Tuning a minibinder against an SCP domain from Hydrogenophaga

The target, an SCP domain-containing protein from Hydrogenophaga: MVLPAGAEVRPEPGRTGSEPAAQDRCDLPAFRTTLLQAVNRARAASRVCGSQPMAAAPPLQWERRLFAAAQGHSADMARLDYMSHTGRDGRSVPQRVLAQGYPWSVVGENLAAGPQSVDEVVEGWLASPGHCVNLMKRDFAEVAVACVQRDGTTWGRYWTMVLGRE

The starting design, an 87-residue minibinder: MSKEEKLKELKEMLREILTLLVFAYDDDIHDELFKEVIKQYKKIIDNGFDEKLLKNFVKAVRKFMKKHGGNGRIEAKIEELEEKFLK

Predicted structure:
Amino acid sequence: MVLPAGAEVRPEPGRTGSEPAAQDRCDLPAFRTTLLQAVNRARAASRVCGSQPMAAAPPLQWERRLFAAAQGHSADMARLDYMSHTGRDGRSVPQRVLAQGYPWSVVGENLAAGPQSVDEVVEGWLASPGHCVNLMKRDFAEVAVACVQRDGTTWGRYWTMVLGRE
Amino acid sequence: MSKEEKLKELKEMLREILTLLVFAYDDDIHDELFKEVIKQYKKIIDNGFDEKLLKNFVKAVRKFMKKHGGNGRIEAKIEELEEKFLK
Repeated sequence: MVLPAGAEVRPEPGRTGSEPAAQDRCDLPAFRTTLLQAVNRARAASRVCGSQPMAAAPPLQWERRLFAAAQGHSADMARLDYMSHTGRDGRSVPQRVLAQGYPWSVVGENLAAGPQSVDEVVEGWLASPGHCVNLMKRDFAEVAVACVQRDGTTWGRYWTMVLGRE
Repeated sequence: MSKEEKLKELKEMLREILTLLVFAYDDDIHDELFKEVIKQYKKIIDNGFDEKLLKNFVKAVRKFMKKHGGNGRIEAKIEELEEKFLK
């Protein structure tokens, strides 16, 4: 968003309801801790993703810039009621994390729409071969997950996991 | 179970089916048949329980799966939905 040149104008009063009920954690308690524990529990043992064996991988660390990228994309999907790795501005996950100042050497993204809990979304990703491979890759060191809820949309809850390594 | 409780259960089962479809067929969610599944889902959300609308939704899901490869877990959920609301 480009600010107008030469003027500092306060936002208009009363522009309060940008979106109803949308929350960046879908009202789930201990969101960061619960997500990180579920992801690292899955990575701690070898598993087969579809037909691809995946070795156990080191635990990931939560990363705030990956979270900002994930949150922005989940918010965009919820606001405009769509699901795609490509945002409505044409950006993909590498561009979104770079915009947050994360100088990635490798980056990945898992999406979901509809799951109502941490367990449901993580189990769903593990049961999907491509998402499972991303979650298990040893190349990543950091992760974040966002969930944005918007009533009245097709799925109600829009999840983005961003995985990375600097 | 009250009419409101039945409708809540119906909507939750439909959400579960849509969620499974997205996980299983995420490369195909822009297909015309998936758009038809979404259209039929929205009709139920907008109008509530209606036997014909539910049959149309089930038909749309099965047609989509026939084109893109069947899925036993999703089919089992459809059968559960049919047993609860169409029988």

The site is mostly loops, with some strand and helix. From the binder's first helix, Phe23 rests against target Ala112, Pro115, Gly124 and Trp125, Thr19 touches Pro115, and Arg15 forms a salt bridge with Glu120. Binder Leu18, Val22, Phe34 and Ile38 gather around target Trp155, while Val22 and Ile29 meet Met83. Throughout, residues numbered below 80 are the binder's and those above are the target's.

Every structure and outcome here is computed, and none is measured. Each round applies swaps to the best design so far, called the reference.

Round 1 puts valine in place of Leu18, methionine in place of Phe34 and tyrosine in place of Lys42, and is predicted to be very harmful. No reliable binding pose emerges. Leu18 and Phe34 both lie against Trp155, so shortening one and removing the other's ring plausibly loosens that cluster. Lys42 only grazes Thr154.

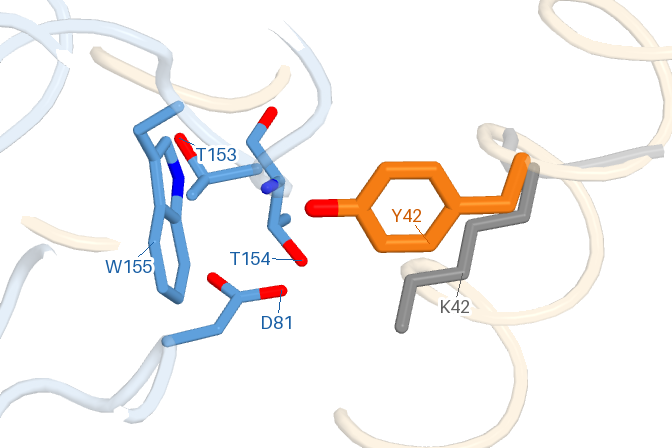
Tyrosine in place of Lys42, overlaid on the earlier pose near Asp81, Thr154 and Trp155, with the old side chain gray, the new orange and the target's residues blue. These views use one predicted model apiece and draw its polar contacts as dashes; a bond that most other predictions lack is treated as absent in the text.

Round 2, with lysine in place of Arg15 and serine in place of Phe23, underperforms badly in silico and has no dependable pose. Lysine keeps the charge that pairs with Glu120 but has fewer ways to hydrogen-bond. Serine is probably too small and polar to cover the patch under Phe23.

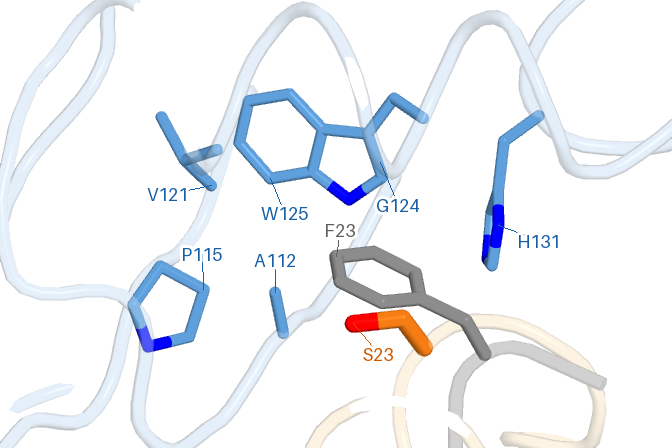
Serine in place of Phe23, with Ala112, Pro115, Gly124 and Trp125.

Round 3 tries leucine in place of Arg15, glutamate in place of Phe23 and tyrosine in place of Lys42. The set is predicted to be severely harmful, and its placement is uncertain. Leucine cannot form the salt bridge, and glutamate brings charge to a largely nonpolar patch. Either could contribute.

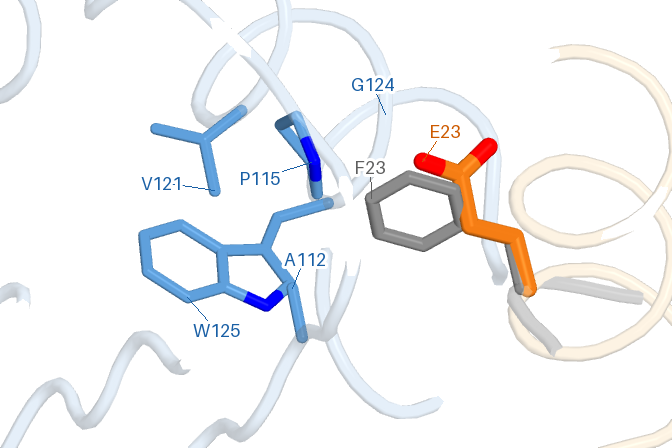
Glutamate in place of Phe23, overlaid on the earlier pose by Ala112, Pro115 and Trp125.

Round 4 introduces asparagine in place of Ile29 and lysine in place of Glu79, and outperforms the start by a wide margin in silico. Both swaps carry forward. Loop position 29 gives up its contact with Met83, and position 79 has no lasting target contact before or after. Meanwhile Arg15 leaves Gly114, Gln116 and Glu120 to lie against Trp155 and hydrogen-bond to its backbone, and Leu18's backbone also bonds to Trp155. The gain may therefore come indirectly, from a resettled first helix.

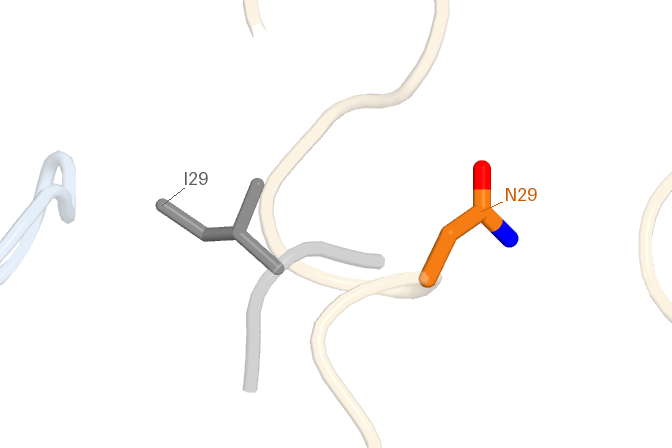
Asparagine in place of Ile29, with the old binder overlaid on the new pose and no target residue near enough to draw.

Round 5 has lysine in place of Asp28, phenylalanine in place of Tyr41 and serine in place of Asp50, and it underperforms in silico. Positions 28 and 50 stay clear of the target, and the ring at 41 still meets Thr154. The binder's loop gains contacts with Met83, Ser84 and His131, but Arg15 loses Trp155 and Asp27 loses its bond to Ser84, perhaps the costlier side of the trade.

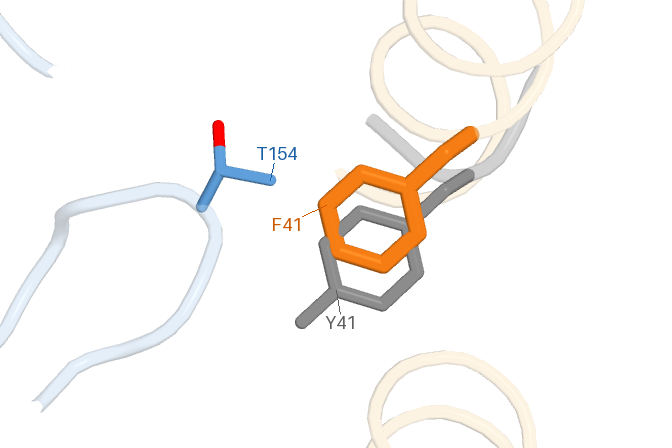
Phenylalanine in place of Tyr41, beside Thr154.

In round 6, leucine in place of Glu9 and lysine in place of Arg73 are predicted to be strongly harmful. Position 9 has no regular target contact, and either side chain at 73 merely brushes Ala127. The contacts do not explain the drop.

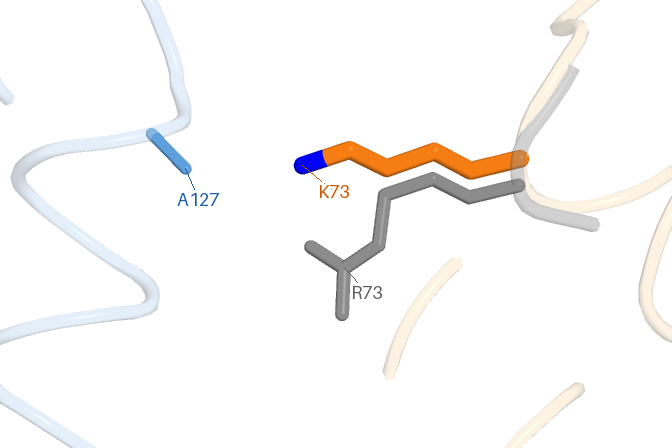
Lysine in place of Arg73, near Ala127.

Round 7 uses serine in place of Thr19 and leucine in place of Asn29, a pair predicted to be harmless but no real help, so the reference stands. Serine keeps threonine's hydrogen bond to the Ala113 backbone but, lacking the methyl group, loses Pro115. Leucine restores nonpolar contact with Met83. Gains for Val22 at Ala113 and Asp26 at His131 seem to offset the loss of Arg15's hold on Trp155 and Asp27's bond to Ser84.

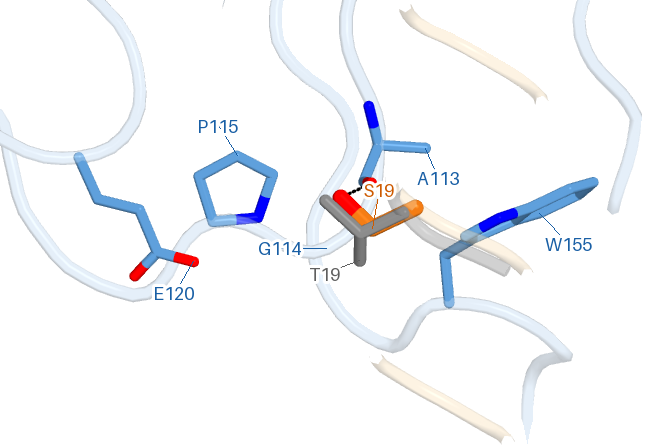
Serine in place of Thr19, with Ala113, Gly114 and Pro115.

Round 8 repeats serine in place of Thr19 and leucine in place of Asn29, adding aspartate in place of His30 and leucine in place of Lys35. This combination is predicted to be helpful and becomes the reference. Where His30 hardly reaches Met83, Asp30 hydrogen-bonds to Ser84. Asp27 releases Ser84 and His85, and Asp26 engages His131. Comparison with round 7 points to the added pair. Asp30's bond is the visible candidate, though Leu35, which makes no stable target contact, may contribute.

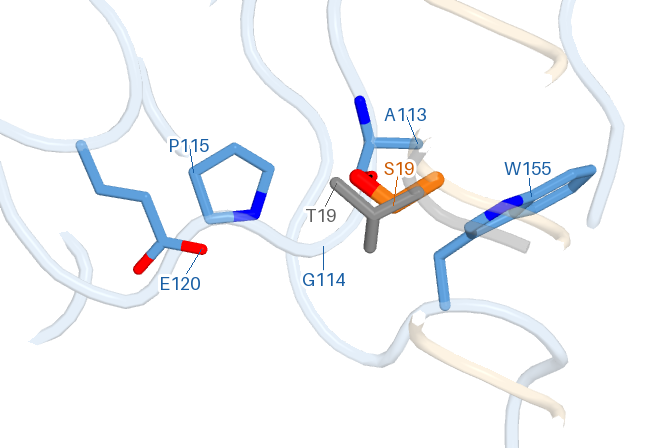
Serine in place of Thr19, near Ala113, Pro115 and Trp155.

Round 9 combines isoleucine in place of Ser19, tryptophan in place of Val22, tyrosine in place of Lys42 and valine in place of Arg73. It underperforms heavily in silico, without a trustworthy pose. Isoleucine has no hydroxyl for Ala113, and tyrosine cannot keep the salt bridge Lys42 now makes with Asp81. Tryptophan may also overfill Val22's space among Met83, Ala112, Ala113 and Trp155.

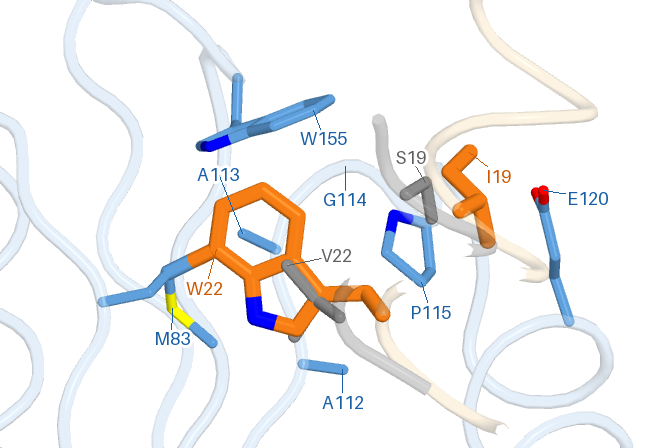
Tryptophan in place of Val22 and isoleucine in place of Ser19, with Met83, Ala113 and Trp155.

For round 10, alanine in place of Phe23 and glutamine in place of Asp30 are predicted to be very harmful, leaving the pose unresolved. A methyl group likely covers little of the ring's footprint, which here includes Val121, and the longer, neutral glutamine may not reproduce the bond to Ser84.

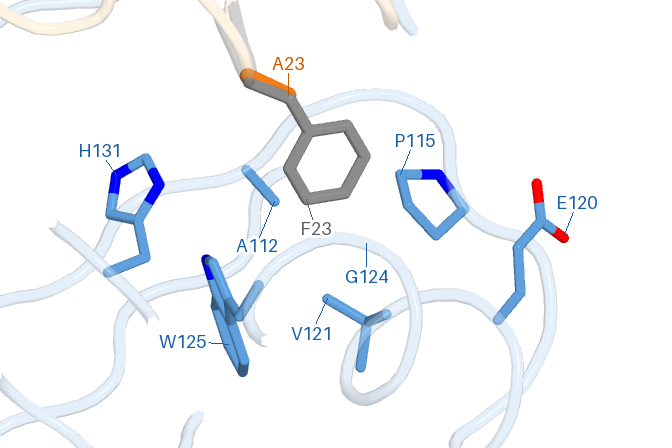
Alanine in place of Phe23, overlaid on the earlier pose by Pro115, Val121 and Trp125.

Round 11, with tyrosine in place of Arg15 and valine in place of Phe23, greatly underperforms in silico. No convincing pose forms. In the reference, Arg15 lies along Trp155 and bonds to the Thr154 backbone, a reach the stiffer tyrosine may not match. Valine is nonpolar but probably too short to stand in for the ring.

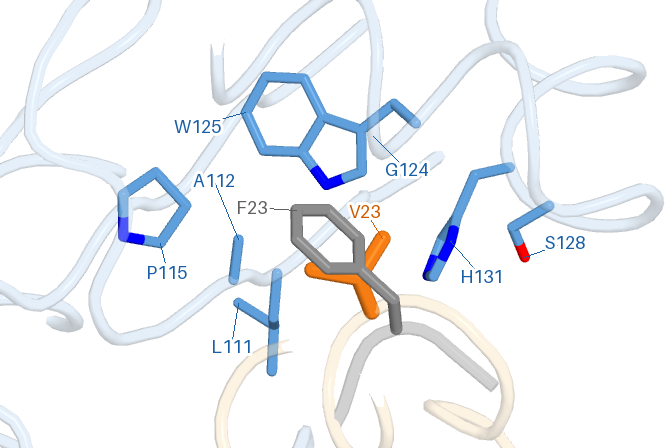
Valine in place of Phe23, with Ala112, Pro115 and Trp125.

Round 12 places leucine in place of Phe23 and methionine in place of Phe34, and is predicted to be harmful, although a pose survives. Leu23 retains only Gly124 from the ring's patch. Met34 loses Trp155, as do Arg15 and Leu18, and Arg15's bond to Thr154 goes too. Nonpolar character alone seems insufficient in at least one of these positions.

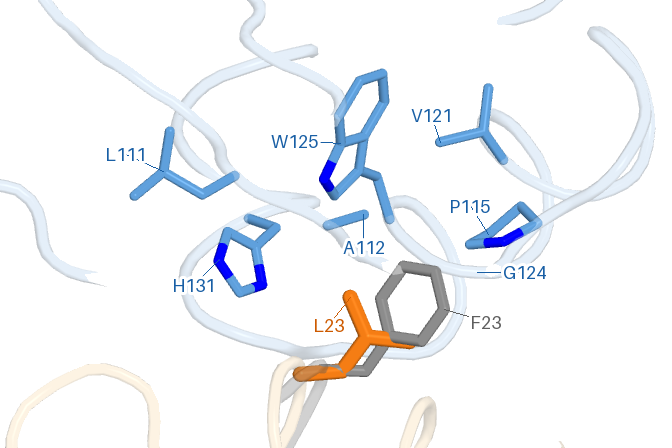
Leucine in place of Phe23, with Pro115, Gly124 and Trp125.

Round 13 brings glutamate in place of Arg15, asparagine in place of Leu18, leucine in place of Ser19 and methionine in place of Phe34. In silico it underperforms by a long way, with no settled pose. The swaps reverse a charge and weaken the nonpolar cover around Trp155 while removing the hydroxyl that bonds to Ala113, so the cause cannot be singled out.

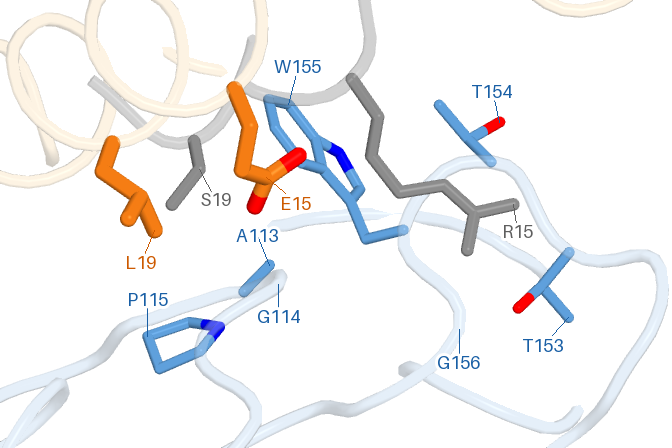
Leucine in place of Ser19 and glutamate in place of Arg15, with Ala113, Thr154 and Trp155.

Round 14 takes methionine in place of Arg15, tryptophan in place of Leu18, histidine in place of Phe23 and lysine in place of Arg73. The result is predicted to be highly harmful, and the pose is unreliable. Methionine lacks arginine's hydrogen-bond donors, tryptophan may crowd Trp155, and histidine offers a smaller, more polar ring than phenylalanine.

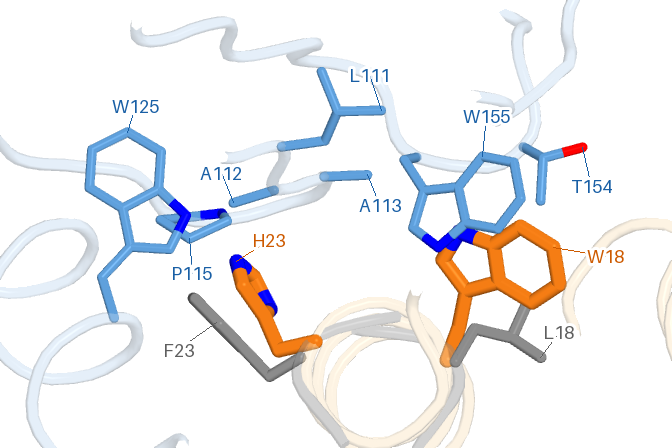
Histidine in place of Phe23 and tryptophan in place of Leu18, overlaid on the earlier pose by Pro115, Trp125 and Trp155.

Round 15, with phenylalanine in place of Leu7, leucine in place of Phe64 and lysine in place of Arg73, outperforms the reference in silico and replaces it. None of the new side chains holds a target contact. Position 73 loses its faint touch on Ala127, and Leu29 gains Ser84. Better packing within the binder is possible, but the contacts say little. Lys73 also appears in rounds 6 and 14, so its effect probably depends on its companions.

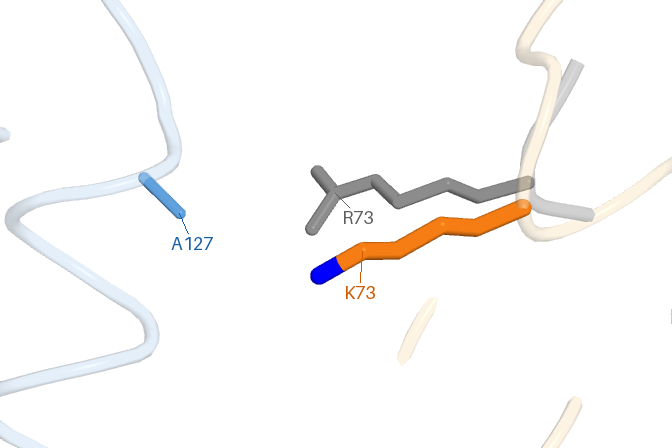
Lysine in place of Arg73, with Ala127.

Round 16 sets arginine in place of Asp30 and arginine in place of Lys42, which is predicted to be harmful. Arg30 only skims Ser84 and Thr86, losing the hydrogen bond. Arg42 keeps the positive charge yet exchanges the Asp81 salt bridge for a glancing contact with Thr154, suggesting that geometry matters as well as charge.

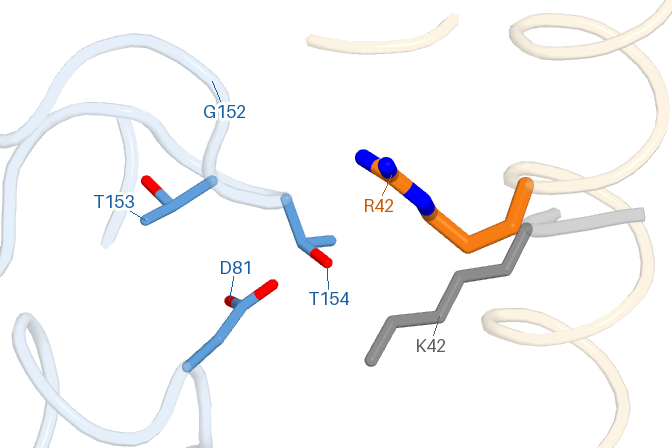
Arginine in place of Lys42, with Asp81 and Thr154.

The best design overall comes from round 15. It carries Phe7, Ser19, Leu29, Asp30, Leu35, Leu64, Lys73 and Lys79, has a confidently modelled interface, and far outperforms the start in silico.

Its sequence: MSKEEKFKELKEMLREILSLLVFAYDDDLDDELFLEVIKQYKKIIDNGFDEKLLKNFVKAVRKLMKKHGGNGKIEAKIKELEEKFLK

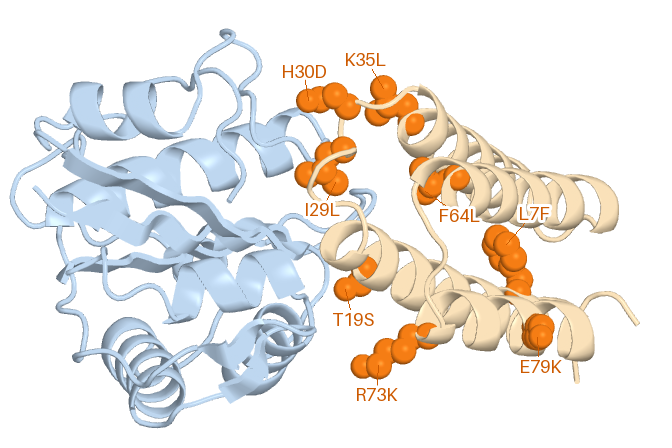
The whole final complex, with the target pale blue, the binder pale orange and side chains that differ from the start as orange spheres.

The predictions favor a binder that covers two nonpolar areas of this target. The patch of Ala112, Pro115, Gly124 and Trp125 takes phenylalanine at binder position 23. Trp155 takes Leu18, a compact Val22, Phe34 and Ile38, with Tyr41 against neighboring Thr154. Around these, they favor Arg15 bonding to the Thr154 backbone, a small hydroxyl side chain at 19 for Ala113, Asp26 for His85 and His131, Asp30 for Ser84, and Lys42 for Asp81. Leu29 rests on Met83 and Ser84, though that position also tolerates asparagine.

They disfavor smaller or polar replacements for Phe23, loss of Arg15 or the Phe34 ring, bulky residues at 18, 19 and 22, and arginine at 30 and 42. These swaps all come in combinations, so each individual warning is an inference. Positions away from the target also deserve attention, since swaps there accompany both predicted gains and predicted losses.